The nanobody in this exercise covers a helical surface on a Fido domain-containing protein from Alkalihalophilus. Acidic side chains run through the patch, interspersed with aromatic rings and leucines and flanked by basic residues.

Target sequence: MQVKEYKPSSYNLDAYPILFELENHMRDTIFLNKKYYDPKDIPHVMTFSMLYLQLQKQYSKGNRAFSHLMLAFIEKSLPIRNKVCHMEEITEDEFDTLELCLKLVRIGIKNRDYKFNK

Starting nanobody: QVQLVESGGGLVQPGGSLRLSCAASGFDFSLASMYWVRQAPGKGPEWLSHMSLLSITIKYTDSVKGRFTISRDNAKNTLYLQMNSLKPDDTAVYYCVAKIQLLGGAYYWGQGTQVTVSS

A model of the two together, with the target as the first chain:
Amino acid sequence: MQVKEYKPSSYNLDAYPILFELENHMRDTIFLNKKYYDPKDIPHVMTFSMLYLQLQKQYSKGNRAFSHLMLAFIEKSLPIRNKVCHMEEITEDEFDTLELCLKLVRIGIKNRDYKFNK
Amino acid sequence: QVQLVESGGGLVQPGGSLRLSCAASGFDFSLASMYWVRQAPGKGPEWLSHMSLLSITIKYTDSVKGRFTISRDNAKNTLYLQMNSLKPDDTAVYYCVAKIQLLGGAYYWGQGTQVTVSS
């Protein structure tokens, strides 16, 4: 009897590099300016949702390292990331949301670096 | 105004090649997912290929895998479809389609270009 093979969708496979880069940008941004965080309040390991909540907290304190639009798309990405981590298949629309989120974050970082280097 | 204009269609013999182009304007092309769709006479539309906005995901329907290649040049606001090993069954109107999530996720269609594969 042949054992059934399971293969993830290409959208799920391709989502991992997007989430990896996105989470690292979020993490880097949280630690960018000590004015906006207390090291004692930050867990050693942060999930995507914890990274988002910390970024929202910093935004409410006046940190504009990520814009409101970027945070809105990070928020839209939360349930999609959870589906990937729970081995649930994501749709094309959900994948597009992750890609747009990363593109917006990359643009914001590039503009921030330009402003500070001038 | 979103505009997509296909070009490069024509008459070709079986086994031949064509390259289709789609010139985009009126939106930020780099923020769009792009598709090629064809419609043969008397048939419904067939979604042939998809390229996600970061080009991380590239998909083809089984009937064109290995023969067709989607590509994009964001600097030129242009989408391409390289079609090799063409068969009479590839005869259709070929459409460029953009999905623009920042404009509500709507699909925008070009006018199409005719490809005819015949002896």

Structures are modelled, and computation, not experiment, decides whether a substitution strengthens binding, weakens it or leaves it unchanged. Numbering is sequential along each chain and follows no antibody scheme. Every substitution is made in the nanobody and compared with the working design, the best so far.

## Design 1: positions 59 and 102

Q: What do p.Lys59Gly and p.Leu102Asn do together?

A: The predicted effect is negative. Lys59 in CDR2 hydrogen-bonds to target Ser10 and rests against Tyr11, while the binder's Leu102 in CDR3 touches target Phe73 and Leu100. The variant has no reliable binding pose. Losing a side chain or making a greasy contact polar could each be responsible.

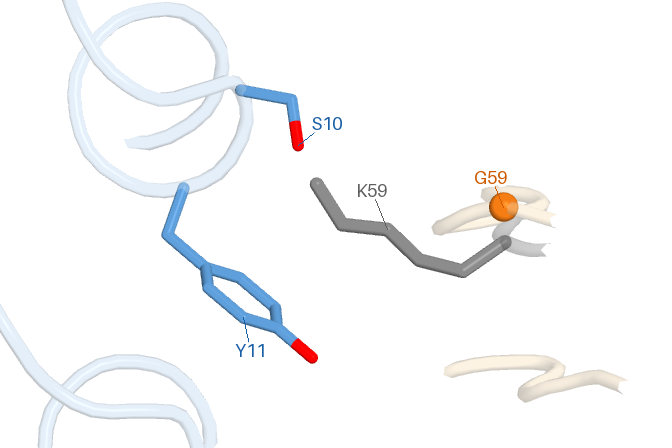
p.Lys59Gly, overlaid on the earlier pose near Ser10 and Tyr11, with the old side chain gray, the new orange and target residues blue. Here and below, any dashes link polar atoms that lie close in one sampled model; only those that persist from model to model count as bonds in the text.

## Design 2: CDR1 and CDR2

Q: How do p.Ser30Val, p.Ser33Pro and p.Ile56Val fare?

A: Their predicted effect is neutral, so the working design stays. Position 30 still only grazes target Lys103. Proline, lacking serine's hydroxyl, leans on target Asp96 instead of hydrogen-bonding to it. The shorter Val56 keeps target Asp14 and Phe95 but loses Ile18.

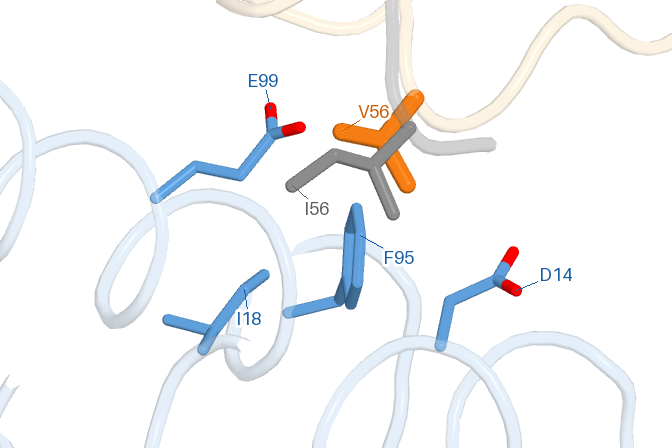
p.Ile56Val beside target Asp14, Ile18 and Phe95.

## Design 3: across two loops

Q: What follows from p.His50Ile, p.Leu53Tyr and p.Gln101His?

A: The predicted effect is negative, with no dependable pose. Originally, His50 lies against target Glu92, Leu53 against Glu99 and Leu100, and Gln101 hydrogen-bonds to target Thr97. The culprit cannot be singled out.

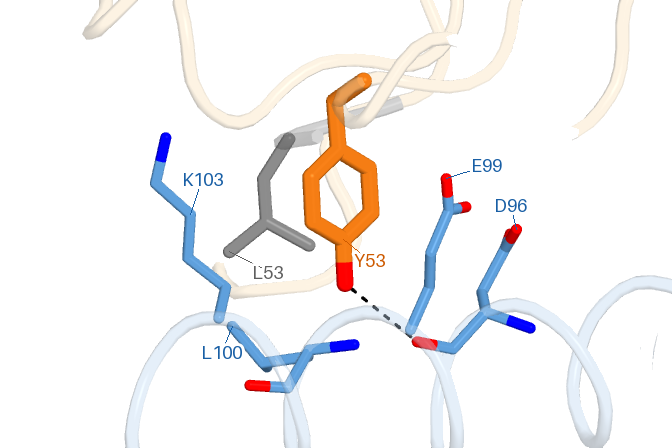
p.Leu53Tyr among target Asp96, Glu99, Leu100 and Lys103.

## Design 4: a ring at 101

Q: What about p.Gln101Tyr alone?

A: Here the predicted effect is negative. Glutamine bonds to target Thr97 and touches Leu100; with tyrosine, the complex cannot be placed confidently. The larger ring may fit poorly in this version of the interface.

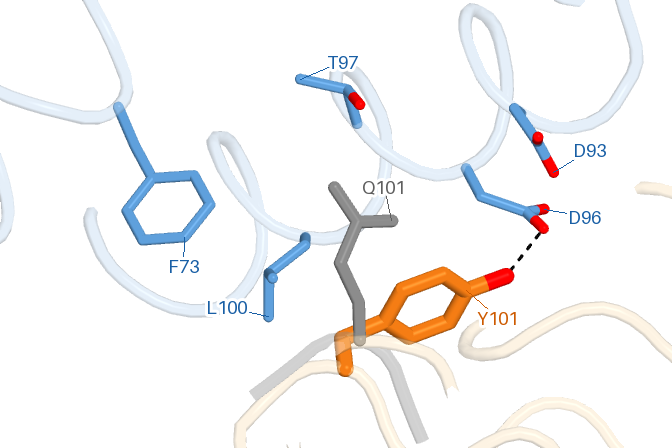
p.Gln101Tyr near target Asp93, Asp96, Thr97 and Leu100.

## Design 5: the CDR1 edge

Q: How does p.Ser30Arg perform?

A: It has a negative predicted effect and yields no trustworthy pose. Ser30 only brushes target Lys103, so there is little contact to lose. Repulsion between positive charges is a plausible cause.

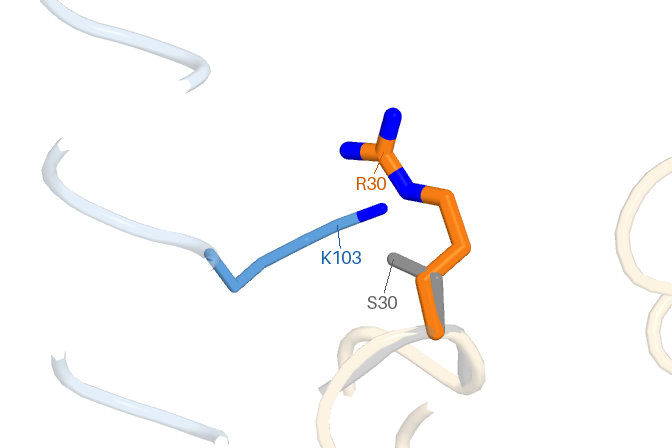
p.Ser30Arg next to target Lys103.

## Design 6: all three loops

Q: What comes of p.Ser33Ala, p.Leu54Ile and p.Lys99Phe?

A: The predicted effect is negative, and the pose is uncertain. Alanine cannot make Ser33's hydrogen bond to target Asp96, nor phenylalanine Lys99's salt bridges to Asp93 and Asp96. Isoleucine also reshapes the contact with target Glu99, Leu102 and Lys103. Leaving acids without partners is a likely cost.

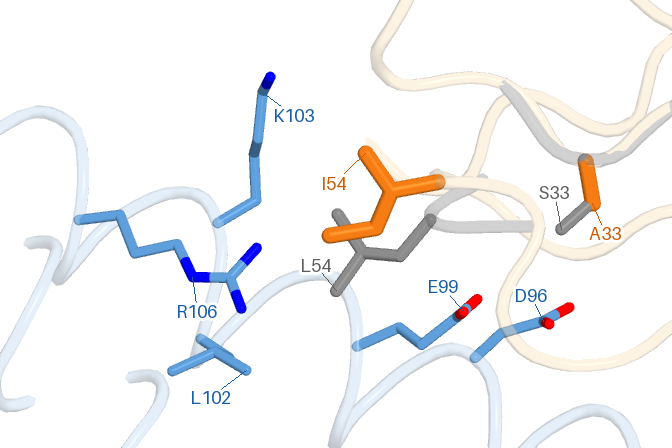
p.Leu54Ile and p.Ser33Ala, overlaid on the earlier pose near target Asp96, Glu99 and Lys103.

## Design 7: position 52

Q: What happens with p.Ser52Tyr?

A: Its predicted effect is negative. The small serine hydrogen-bonds to target Glu99, whereas tyrosine gives no convincing pose. Its hydroxyl sits at the end of a bulky ring, probably too far out to substitute.

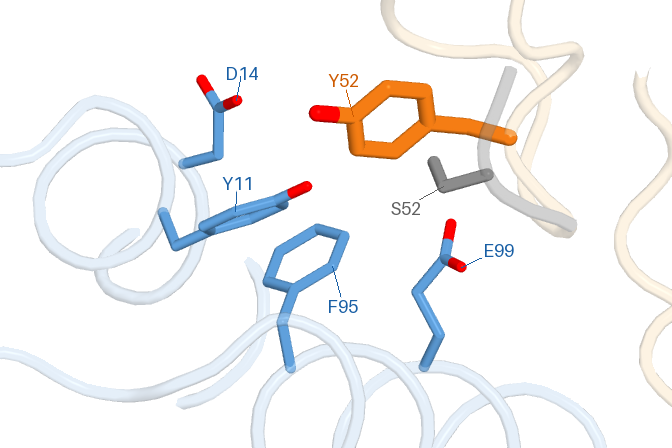
p.Ser52Tyr near target Phe95 and Glu99.

## Design 8: a leucine isomer

Q: Does p.Leu53Ile make a difference?

A: The predicted effect is positive, and this becomes the working design. Isoleucine retains the backbone hydrogen bond to target Glu99 and the packing against Glu99 and Leu100, and adds contact with Asp96. Binder Leu31 now reaches target Leu100, although Ser33 loses its bond to Asp96. Branching nearer the backbone seems to give a snugger fit.

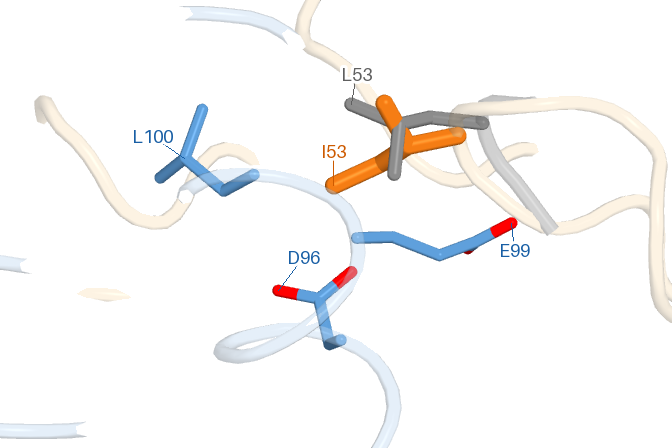
p.Leu53Ile against target Asp96, Glu99 and Leu100.

## Design 9: positions 52, 55 and 101

Q: How do p.Ser52Met, p.Ser55Pro and p.Gln101Asn combine?

A: The predicted effect is strongly negative, leaving no reliable pose. Methionine removes the hydroxyl that bonds to target Glu99, proline constrains the backbone where Ser55 skims that same residue, and asparagine shortens the reach toward target Thr97. Any could contribute.

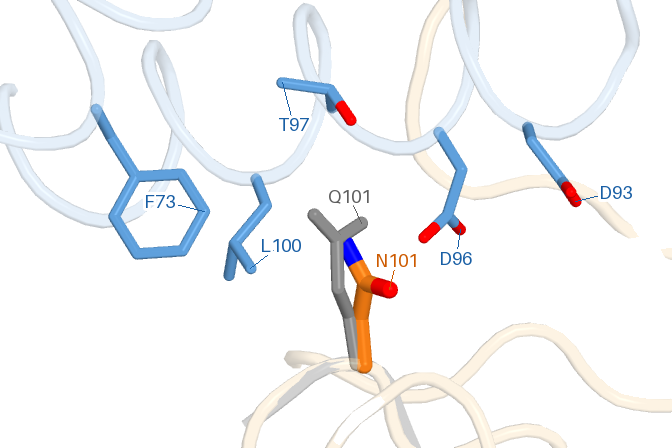
p.Gln101Asn, overlaid on the earlier pose near target Thr97 and Leu100.

## Design 10: a hydroxyl at 56

Q: What does p.Ile56Thr change?

A: The predicted effect is neutral, and it is not kept. Packing against target Asp14, Ile18 and Phe95 gives way to a hydrogen bond with Glu99, apparently an even trade.

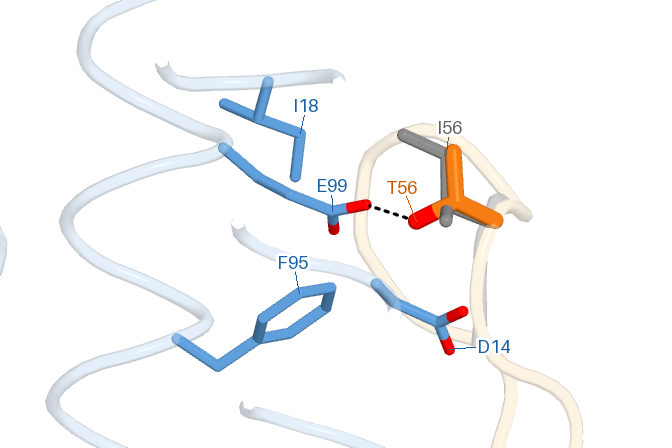
p.Ile56Thr with target Asp14, Ile18, Phe95 and Glu99.

## Design 11: aromatics in CDR2

Q: What results from p.Leu54Tyr, p.Thr57Trp and p.Gln101Asn?

A: A strongly negative effect is predicted, with no credible pose. Large rings replace Leu54, which lies against target Glu99, Leu102 and Lys103, and Thr57, which bonds to target Asp14. Crowding is possible, but so is losing Gln101's bond to target Thr97.

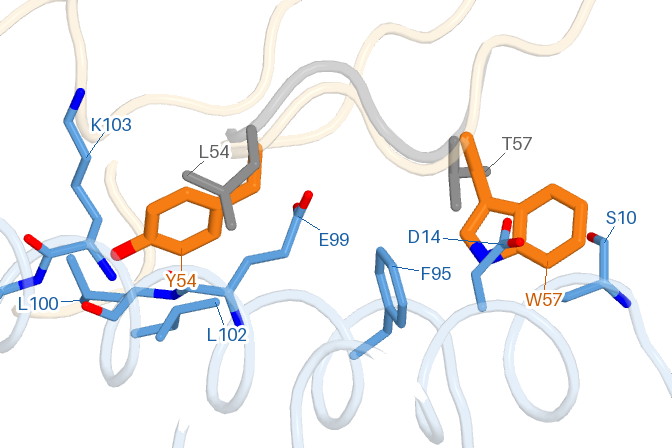
p.Leu54Tyr and p.Thr57Trp, overlaid on the earlier pose near target Asp14, Phe95, Glu99 and Lys103.

## Design 12: positions 56, 57 and 101

Q: What do p.Ile56Thr, p.Thr57Lys and p.Gln101Tyr do as a set?

A: Their predicted effect is strongly positive, and all enter the working design. Thr56 hydrogen-bonds to target Glu99. Lys57 forms a salt bridge with target Asp14, keeps contact with Tyr11 and Phe95, and reaches Ser10. Tyr101 swaps the bond to target Thr97 for one to Asp93, laying its ring against Asp96 and Leu100.

Binder Ser33, His50 and the Ile53 backbone also gain bonds to target Asp96, while some contacts go, including Lys59's bond to target Ser10. Separately, Thr56 is neutral and Tyr101 is unfavorable in the starting nanobody, so context appears to matter and no single substitution earns the credit.

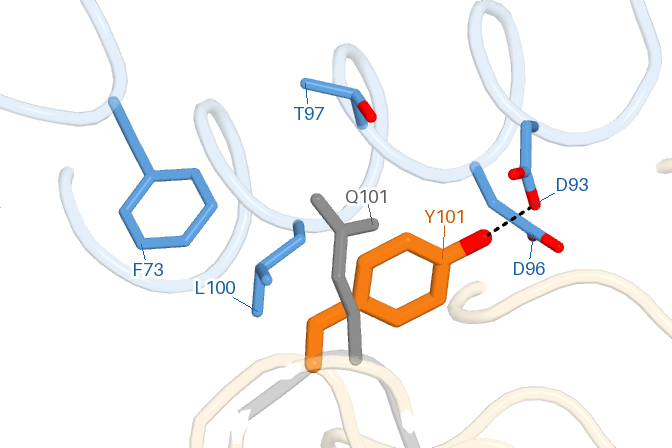
p.Gln101Tyr beside target Asp93, Asp96, Thr97 and Leu100.

## Design 13: positions 29 and 57

Q: What is the effect of p.Phe29Ile with p.Lys57Asn?

A: The predicted effect is positive, and both carry forward. Asn57 gives up the salt bridge but hydrogen-bonds to target Ser10 and Asp14, still touching Tyr11 and Phe95. Binder Lys59 regains its bond to target Ser10. A compact amide may suit this corner, though position 29, which makes no stable target contact before or after, could help indirectly.

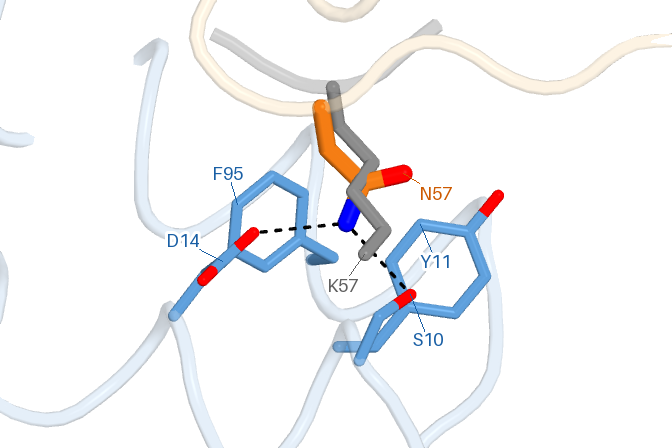
p.Lys57Asn among target Ser10, Tyr11, Asp14 and Phe95.

## Design 14: proline in CDR1

Q: Where does p.Leu31Pro lead?

A: To a negative predicted effect. Leucine spans target Leu100 and Lys103, but proline reaches only Lys103, and binder Ile53 loses its packing against target Glu99. Leucine's length probably helps cover this nonpolar spot.

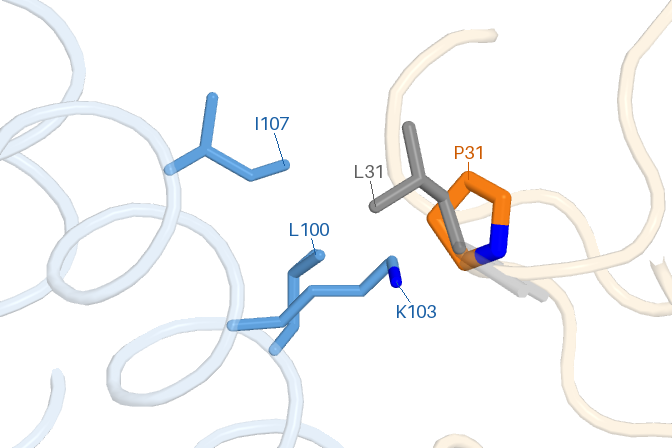
p.Leu31Pro near target Leu100 and Lys103.

## Design 15: positions 52 and 54

Q: How does pairing p.Ser52Ala with p.Leu54Tyr turn out?

A: The predicted effect is strongly negative. Ala52 loses the hydrogen bond to target Glu99 and scarcely touches Phe95. Tyr54 keeps leucine's contacts and adds a bond to target Arg106. Other bonds appear too, but the links from Ile53's backbone to target Asp96, Thr56 to Glu99 and Asn57 to Ser10 vanish. New bonds apparently do not compensate for disturbing this network.

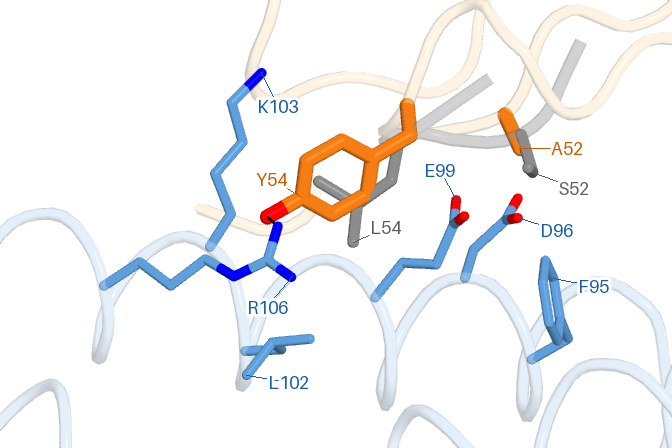
p.Leu54Tyr and p.Ser52Ala near target Phe95, Glu99, Lys103 and Arg106.

## Design 16: arginines

Q: What do p.Asn57Arg and p.Lys99Arg bring?

A: Their predicted effect is negative. Arg57 forms a salt bridge with target Asp14 and keeps the bond to Ser10, while Arg99 preserves the bridge to target Asp93. However, binder Lys59 loses target Ser10 and Tyr11, and Tyr35 stops packing against target Glu92. The bulkier side chains may displace their neighbors.

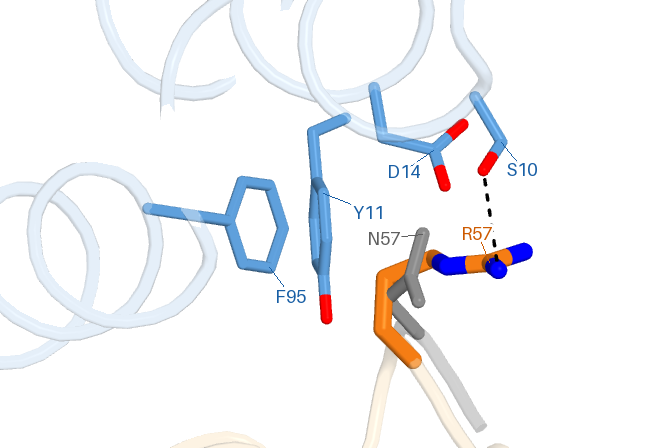
p.Asn57Arg beside target Ser10, Tyr11, Asp14 and Phe95.

## Design 17: rings in each loop

Q: What about p.Ser33Tyr, p.Asn57Phe and p.Lys99Phe?

A: The predicted effect is strongly negative, and no firm pose emerges. The replaced residues are polar partners of target Asp96, Asp14 and Asp93, respectively. Large uncharged rings probably serve these acids poorly.

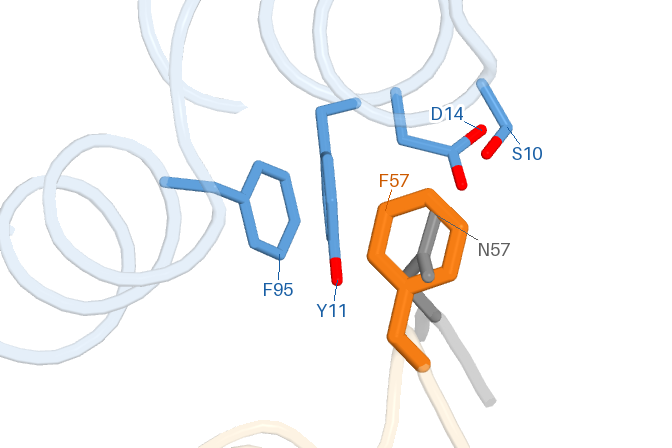
p.Asn57Phe near target Ser10, Tyr11, Asp14 and Phe95.

## Design 18: positions 31 and 53

Q: How do p.Leu31Arg and p.Ile53His fare?

A: Together they have a strongly negative predicted effect, without a dependable pose. Both original side chains cover target Leu100. Polar replacements likely suit it badly, and arginine also brings positive charge near target Lys103.

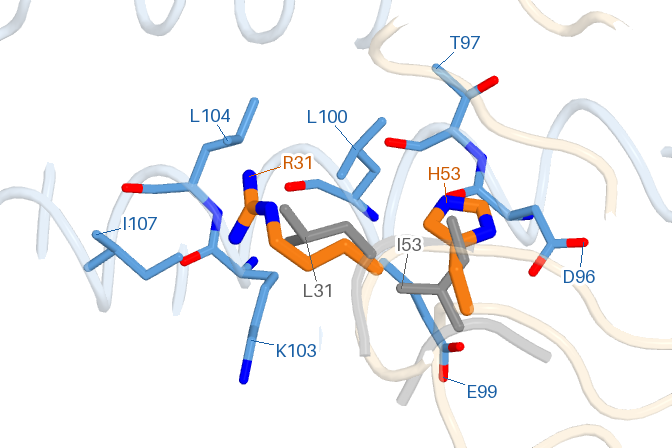
p.Ile53His and p.Leu31Arg, overlaid on the earlier pose near target Glu99, Leu100 and Lys103.

## What this target wants

Design 13 is the best overall, with a confidently modelled interface and much better predicted binding than the start. It carries p.Phe29Ile, p.Leu53Ile, p.Ile56Thr, p.Thr57Asn and p.Gln101Tyr.

Final nanobody: QVQLVESGGGLVQPGGSLRLSCAASGFDISLASMYWVRQAPGKGPEWLSHMSILSTNIKYTDSVKGRFTISRDNAKNTLYLQMNSLKPDDTAVYYCVAKIYLLGGAYYWGQGTQVTVSS

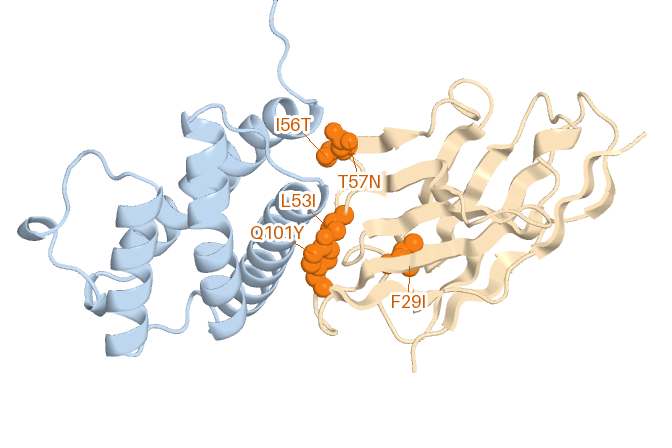
The final complex, with the target pale blue, the binder pale orange and side chains differing from the start as orange spheres.

The predictions favor polar partners for the target's acids: binder Tyr35 and His50 for Glu92, Lys99 and Tyr101 for Asp93, Ser33 and His50 for Asp96, and Ser52 and Thr56 for Glu99. Backbone bonds from binder positions 53 and 54 reinforce this network. Binder Asn57 and Lys59 engage the target's Ser10 and Tyr11 corner, with Asn57 also bonding to Asp14.

They also favor aliphatic side chains at binder positions 31 and 53 over target Leu100, and the best design retains Leu54 against target Lys103 and the binder's Leu102 against target Leu69 and Phe73. Tyrosine at 101 is favored only in combination.

The predictions argue against bulk at binder position 52, proline at 31 and arginine near target Lys103. Less certainly, since the substitutions come in groups, they discourage rings at 54, 57 and 99, and added bonds that cost neighboring residues their contacts.